H63 stands out on this target, a histidine kinase sequence from Pelagibaculum spongiae: it is a helical histidine with small neighbors, S64, G67 and S68. Nearby helices present the hydrophobic L20, I23, M24, L30 and L31 among several acidic residues. The structures and binding effects described here all come from computation, and none has been tested experimentally.

The target sequence is: MHMIGQSEMQHLDNEVLDELQDIMGKDFSLLISTFVSDSLHRFESMRDHWVAGDMVALSRDVHSLKGSSSNVGAVSLSEFCQQLEVQVKAGEMDSIEMILDMIGKERSTVCQLMEVFL

The starting design, a 73-residue minibinder, is: DPLEALVKYFERIAERNAPYDPEDILDDFESFIDMLIERSAPGLSGEEQKELKEEILEEIIEAMEEAEEEEEQ

Predicted starting complex, target first:
């Protein structure tokens, strides 16, 4: 695997966010605040399902977070969700905890950056 | 109108990712629609919210199908 360890990871796709502002107008902040609340709820649910061993529910939650992240331009968060979904479907359990930690940290970073829109 | 804006946004997403599986869009945005309805119209009953959600989802699907038909001209 060729990892670019020195590249800055892009957290937000500004072209997506600019399009969202143009399309949504005054409702843009409602979309962003909804994502912030939903992503937190989803992530807490993912952690709970992982602890409970409920892989079906974990897979469902991460699929939803992947989609909502992509829709608001949270590109690295969506990529981490994609990685987790692939590992869960493949039955590769060794990496799930690490990817969940990456998702939690990236979600926190994304939501902090999105405060400028609230 | 936040609901019209949401439909336009998902139509734009479908255009960027064509061909796109409509089931992925429904899975992806359903929680957004749930939260948007809850925040925009908190006085609705659960049944009224469900009906409104179904109407919004139908409009999104129709908008996506219209975009696909324009490509086939």

Each trial makes replacements in the best binder so far, the template. The starting design is the first template, and its placement on the target is uncertain.

In trial 1, if the binder undergoes P2K, A5S and I13V, its complex is predicted to form about as readily. All three lie in binder helix 1, and neither design docks convincingly, so there are no contacts to compare. The template stays.

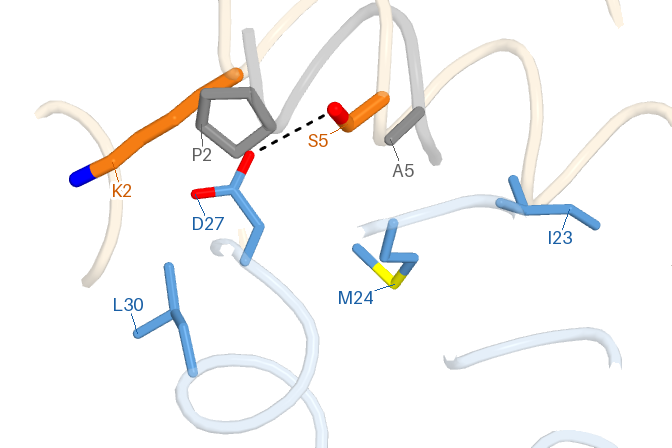
Binder A5S and P2K near target I23, M24, D27 and L30, with old side chains gray, new ones orange and target residues blue. Dashes in these pictures mark polar contacts in a single prediction; some don't hold up in repeat predictions, and the text doesn't count them.

In trial 2, A5E and L6I in helix 1, with D27L in helix 2, appear to compromise predicted binding. With the placement still unsettled, no contact explains the loss, and the set is dropped.

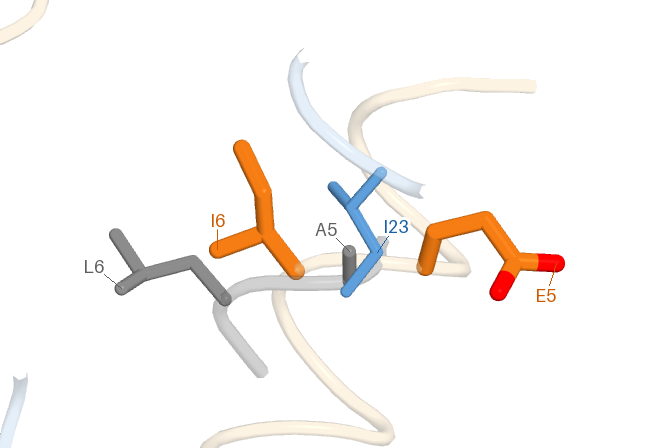
Binder A5E and L6I near target I23, with the old binder superposed on the new pose.

In trial 3, the A5I, R16D and R39K variant is modeled as associating less readily than the template. It reverses a charge in helix 1, but again lacks a trustworthy pose from which to read a cause.

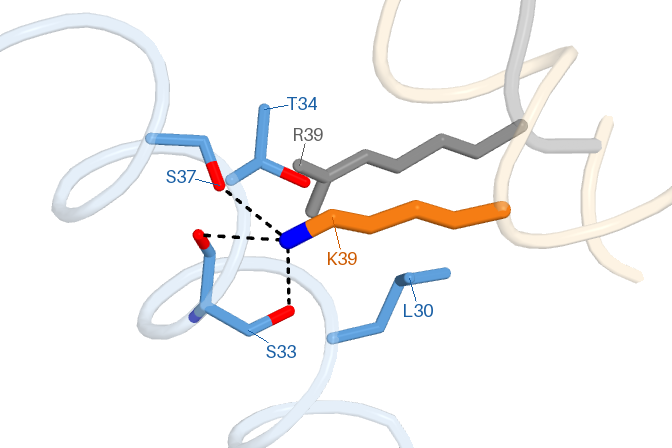
Binder R39K near target L30, S33, T34 and S37.

In trial 4, R12F with L36M makes for a better predicted binder, and a defined pose emerges. In helix 1, binder F12 lies against target V16, E19, L20 and I23; in helix 2, M36 meets target D27 and L30. An aromatic ring plausibly suits that largely hydrophobic first patch better than arginine, though the two replacements are not tested separately. This becomes the template.

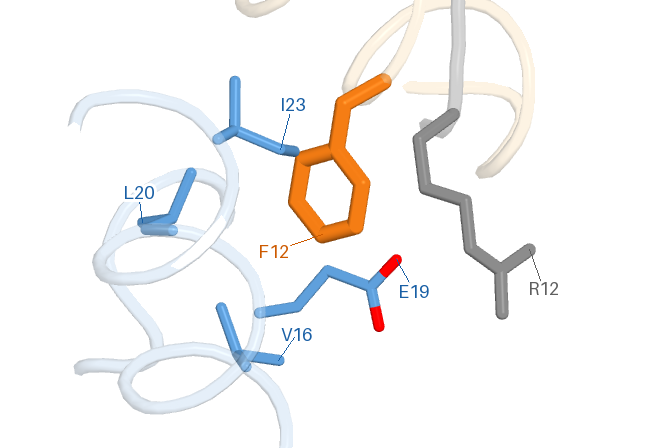
Binder R12F with target V16, E19, L20 and I23.

In trial 5, for the P2K and S31D variant, predicted affinity falls. Binder S31 hydrogen-bonds to target D38, whereas D31 forms a salt bridge with target R42, perhaps pushed away by the like charge. The pose shifts, and binder K2 rests on target L30 where proline only grazed target D27. Binder D28 loses its hydrogen bond to target S64, and the template is kept.

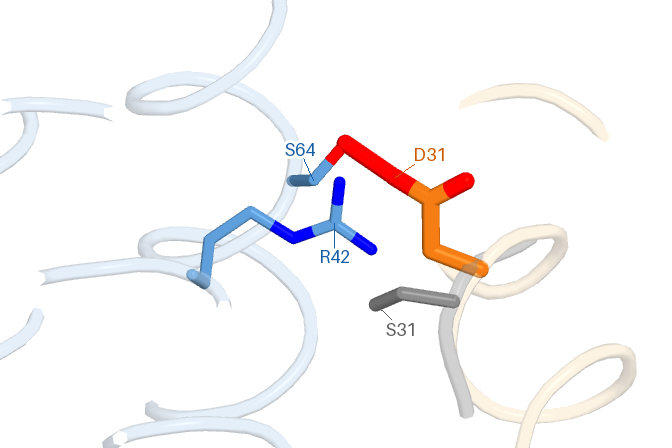
Binder S31D with target R42 and S64, the old binder superposed on the new pose.

In trial 6, with D28K, S31Y and F32V, the complex is expected to form far less readily, and no reliable pose remains. In the template, binder D28 engages target R42 and S64, S31 bonds to D38, and F32 covers target M24, L30, L31 and T34. A charge reversal, a bulky ring and a smaller hydrophobe could each disturb this face of helix 2.

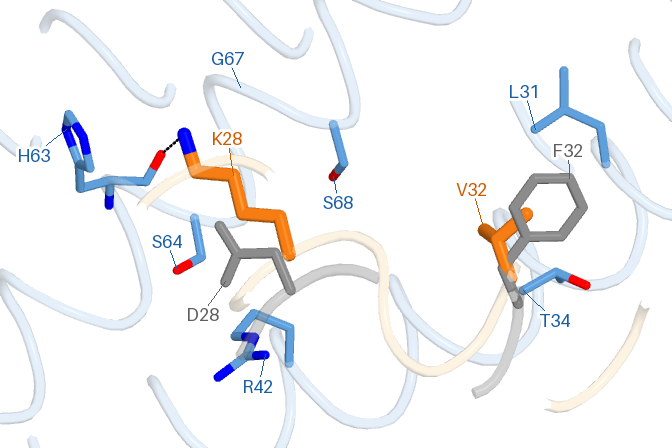
Binder D28K and F32V among target L31, T34, R42, H63, S64, G67 and S68.

In trial 7, F12M and I13Q appear to weaken modeled binding. Binder M12 keeps target E19, L20 and I23 but misses V16, while Q13 contacts target N71 as isoleucine does. The pose shifts, and binder F32 and M35 leave target L30. Thinner hydrophobic coverage may outweigh a new salt bridge from binder R16 to target E19.

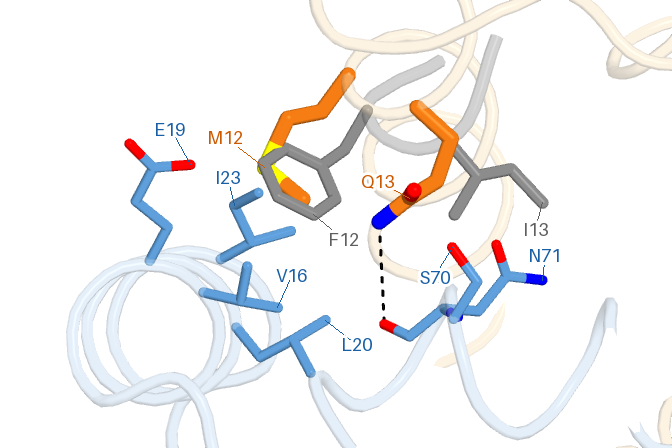
Binder F12M and I13Q with target V16, E19, L20, I23, S70 and N71.

In trial 8, the F12L, I13L and D28E variant is predicted to associate far less readily. Its placement is uncertain, so the loss cannot be assigned. The chemistry is conservative, but the binder gives up its ring at 12, reshapes the side chain against target N71, and lengthens the acid that reaches target R42 and S64.

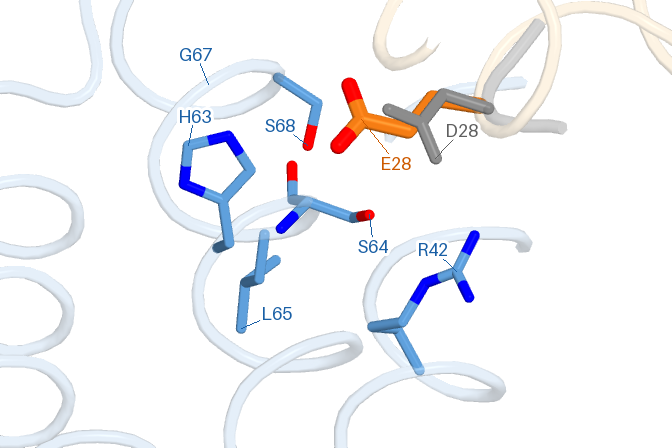
Binder D28E near target R42, H63, S64, L65, G67 and S68, the variant superposed on the template's pose.

In trial 9, D24L, D28R and F32R make for a far worse computed binder, without a dependable pose. Binder D24 only brushes target H63 in the template, so the arginines are likelier causes: one would face target R42, and the other would bring charge onto the hydrophobic patch around target L31.

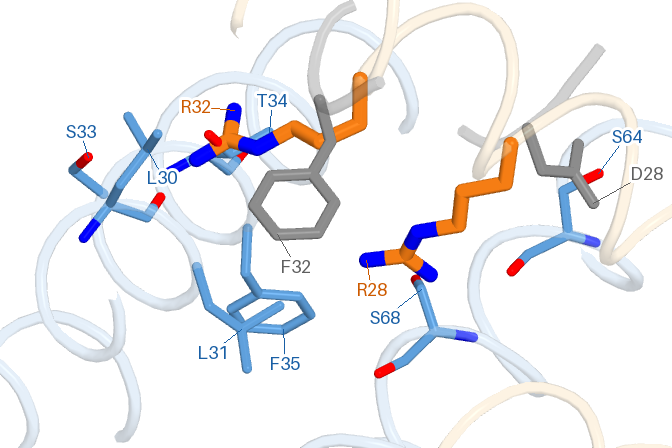
Binder F32R and D28R near target L30, L31, S33, T34, F35, S64 and S68, the variant superposed on the template's pose.

In trial 10, for R16P with S31D, expected affinity drops and the docking becomes uncertain. Binder R16 has only a marginal contact with target V16, but proline could distort helix 1. Aspartate at 31 again replaces the serine bonded to target D38 with a like charge.

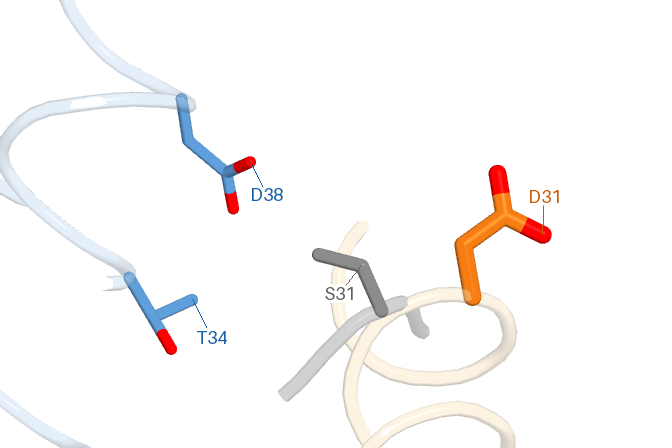
Binder S31D near target T34 and D38, the variant superposed on the template's pose.

In trial 11, if the binder takes A5K, F12K and D27W, its complex is predicted to form less readily. Binder K5 keeps alanine's contact with target M24, adding a hydrogen bond to its backbone and a salt bridge to target D27. Binder W27 lies on target R60, where aspartate merely skimmed R42. Binder K12 pairs with target E19 but loses V16 and L20, suggesting that ion pairs do not repay the lost hydrophobic contact. The trial 4 template still stands.

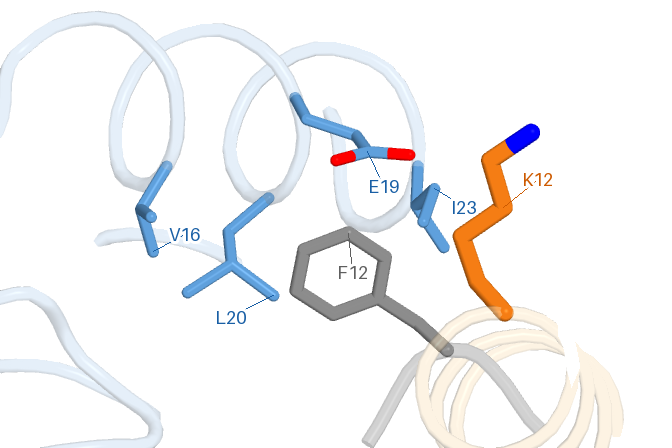
Binder F12K with target V16, E19, L20 and I23.

In trial 12, A5V, Y9F and F32L appear to boost predicted binding greatly. Binder V5 still meets target M24, F9 still meets L20, M24 and L31, and L32 keeps M24, L30 and L31 while releasing T34. The gain in contacts comes from the unchanged binder F29, which now reaches target L31, S68 and V72, although M36 leaves L30. Removing a hydroxyl and trimming position 32 may let the hydrophobic faces fit more closely, but no replacement can be credited alone. All three enter the template.

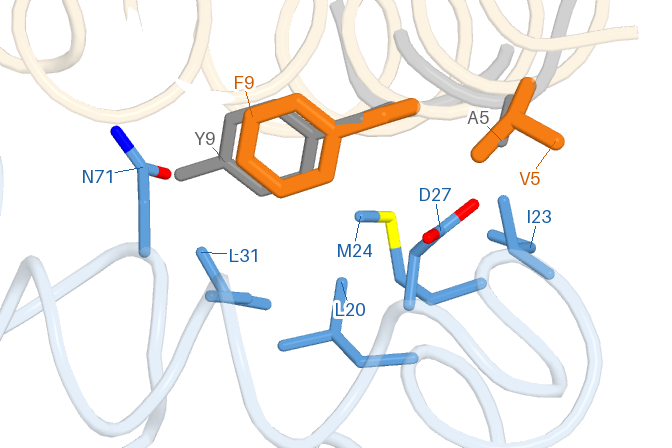
Binder Y9F and A5V with target L20, I23, M24, D27, L31 and N71.

In trial 13, the P2K, L6I and M35R variant is modeled as associating far less readily, with no settled pose. Binder P2 and L6 make no consistent target contact, whereas M35 lies on target L30. Arginine against that leucine is a plausible cause, though changes within helix 1 could also matter.

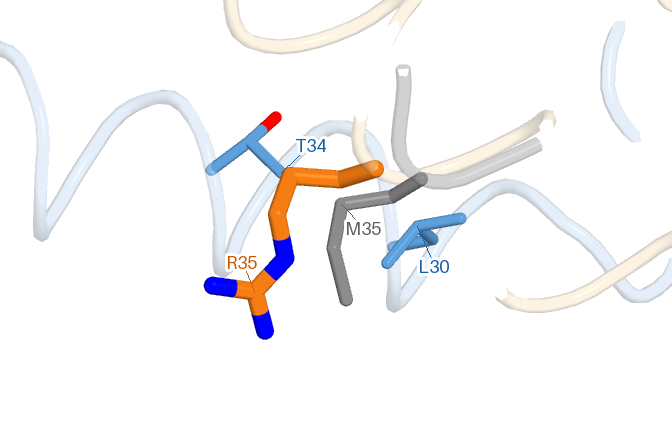
Binder M35R near target L30 and T34, the variant superposed on the template's pose.

In trial 14, V5S and F9Y make for a far worse predicted binder. Both keep their hydrophobic partners and add hydrogen bonds, binder S5 to target D27 and Y9 to the backbone of target N71. Yet binder F29 loses target L31 and V72, and S31 leaves T34. The hydroxyls seem to cost more in packing than they return.

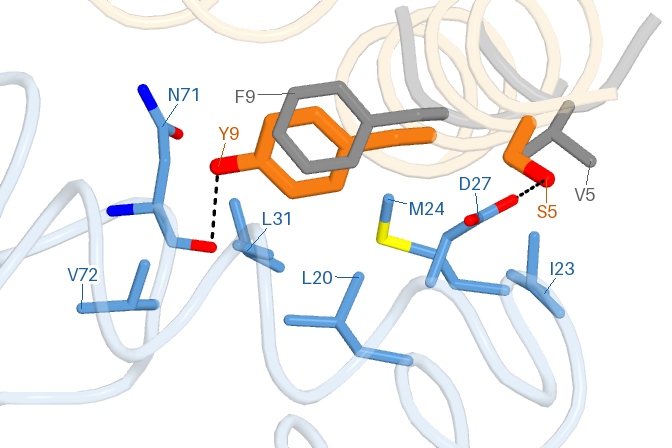
Binder F9Y and V5S with target L20, I23, M24, D27, L31, N71 and V72.

In trial 15, for V5S and F9Y together with D27N, computed affinity falls far below the template's. Binder N27 just reaches target R42 and S64, where aspartate had no stable partner. Binder S5 again bonds to target D27, but Y9 makes no bond to N71. Binder F29 loses target L31 and S68, and R16 its bond to the S70 backbone, again suggesting a looser fit.

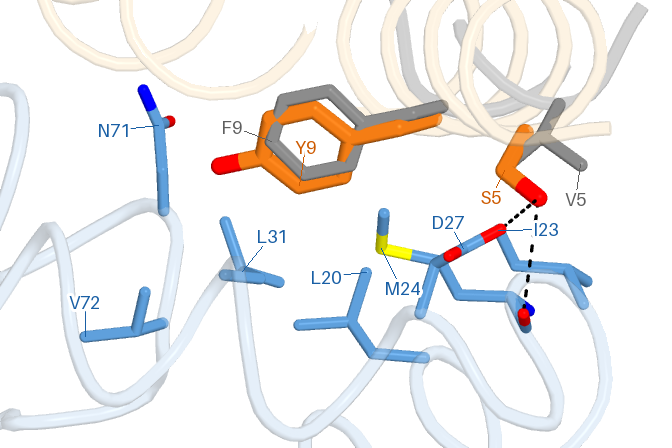
Binder F9Y and V5S in the D27N-containing variant, with target L20, I23, M24, D27, L31, N71 and V72.

In trial 16, with E11K, L32F and R39I, the complex is expected to form less readily. Binder position 11 stays clear of the target, while I39 loses arginine's salt bridge to target D27 and only skims L30 and T34. The pose shifts: binder F32 trades target M24 and L30 for T34, F35 and D38, and F29 loses L31, N71 and V72. Either the larger ring or the missing ion pair could be responsible.

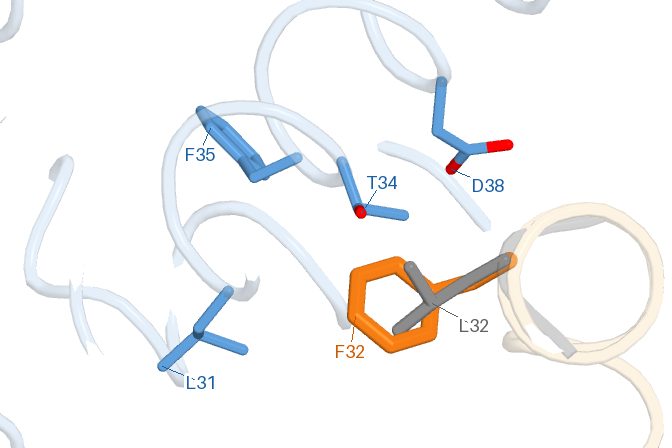
Binder L32F with target L31, T34, F35 and D38, the old binder superposed on the new pose.

The best design is the trial 12 template, carrying A5V, Y9F, R12F, F32L and L36M. It has a confidently modeled interface and is predicted to bind far better than the start.

Its sequence is: DPLEVLVKFFEFIAERNAPYDPEDILDDFESLIDMMIERSAPGLSGEEQKELKEEILEEIIEAMEEAEEEEEQ

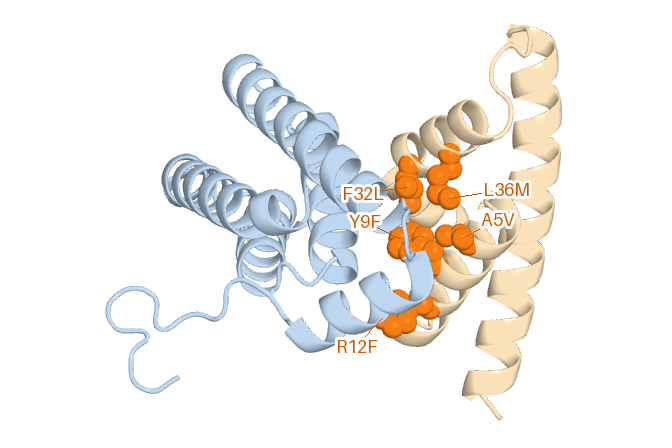
The final complex, with the target pale blue, the binder pale orange and side chains that differ from the start as orange spheres.

For this target, the predictions favor a continuous hydrophobic face across two binder helices. Helix 1 supplies valine at 5 against target M24, phenylalanine at 9 against L20, M24 and L31, and phenylalanine at 12 over V16, E19, L20 and I23. Helix 2 supplies F29 against target L31, S68, N71 and V72, a compact leucine at 32 against M24, L30 and L31, and methionines at 35 and 36 against L30 and D27.

Around that face, the favored design places polar partners: binder R16 to the target S70 backbone, N17 to N71, D24 to H63, D28 to S64, S31 to D38, and R39 to target D27. Since replacements always come in groups, single-position preferences remain inferences. The predictions argue against hydroxyls at binder 5 and 9 together, positive charge at 12, 32 or 35, an acid at 31, and replacing the aspartate at 28. Above all, they disfavor gaining a hydrogen bond or salt bridge at the expense of hydrophobic packing.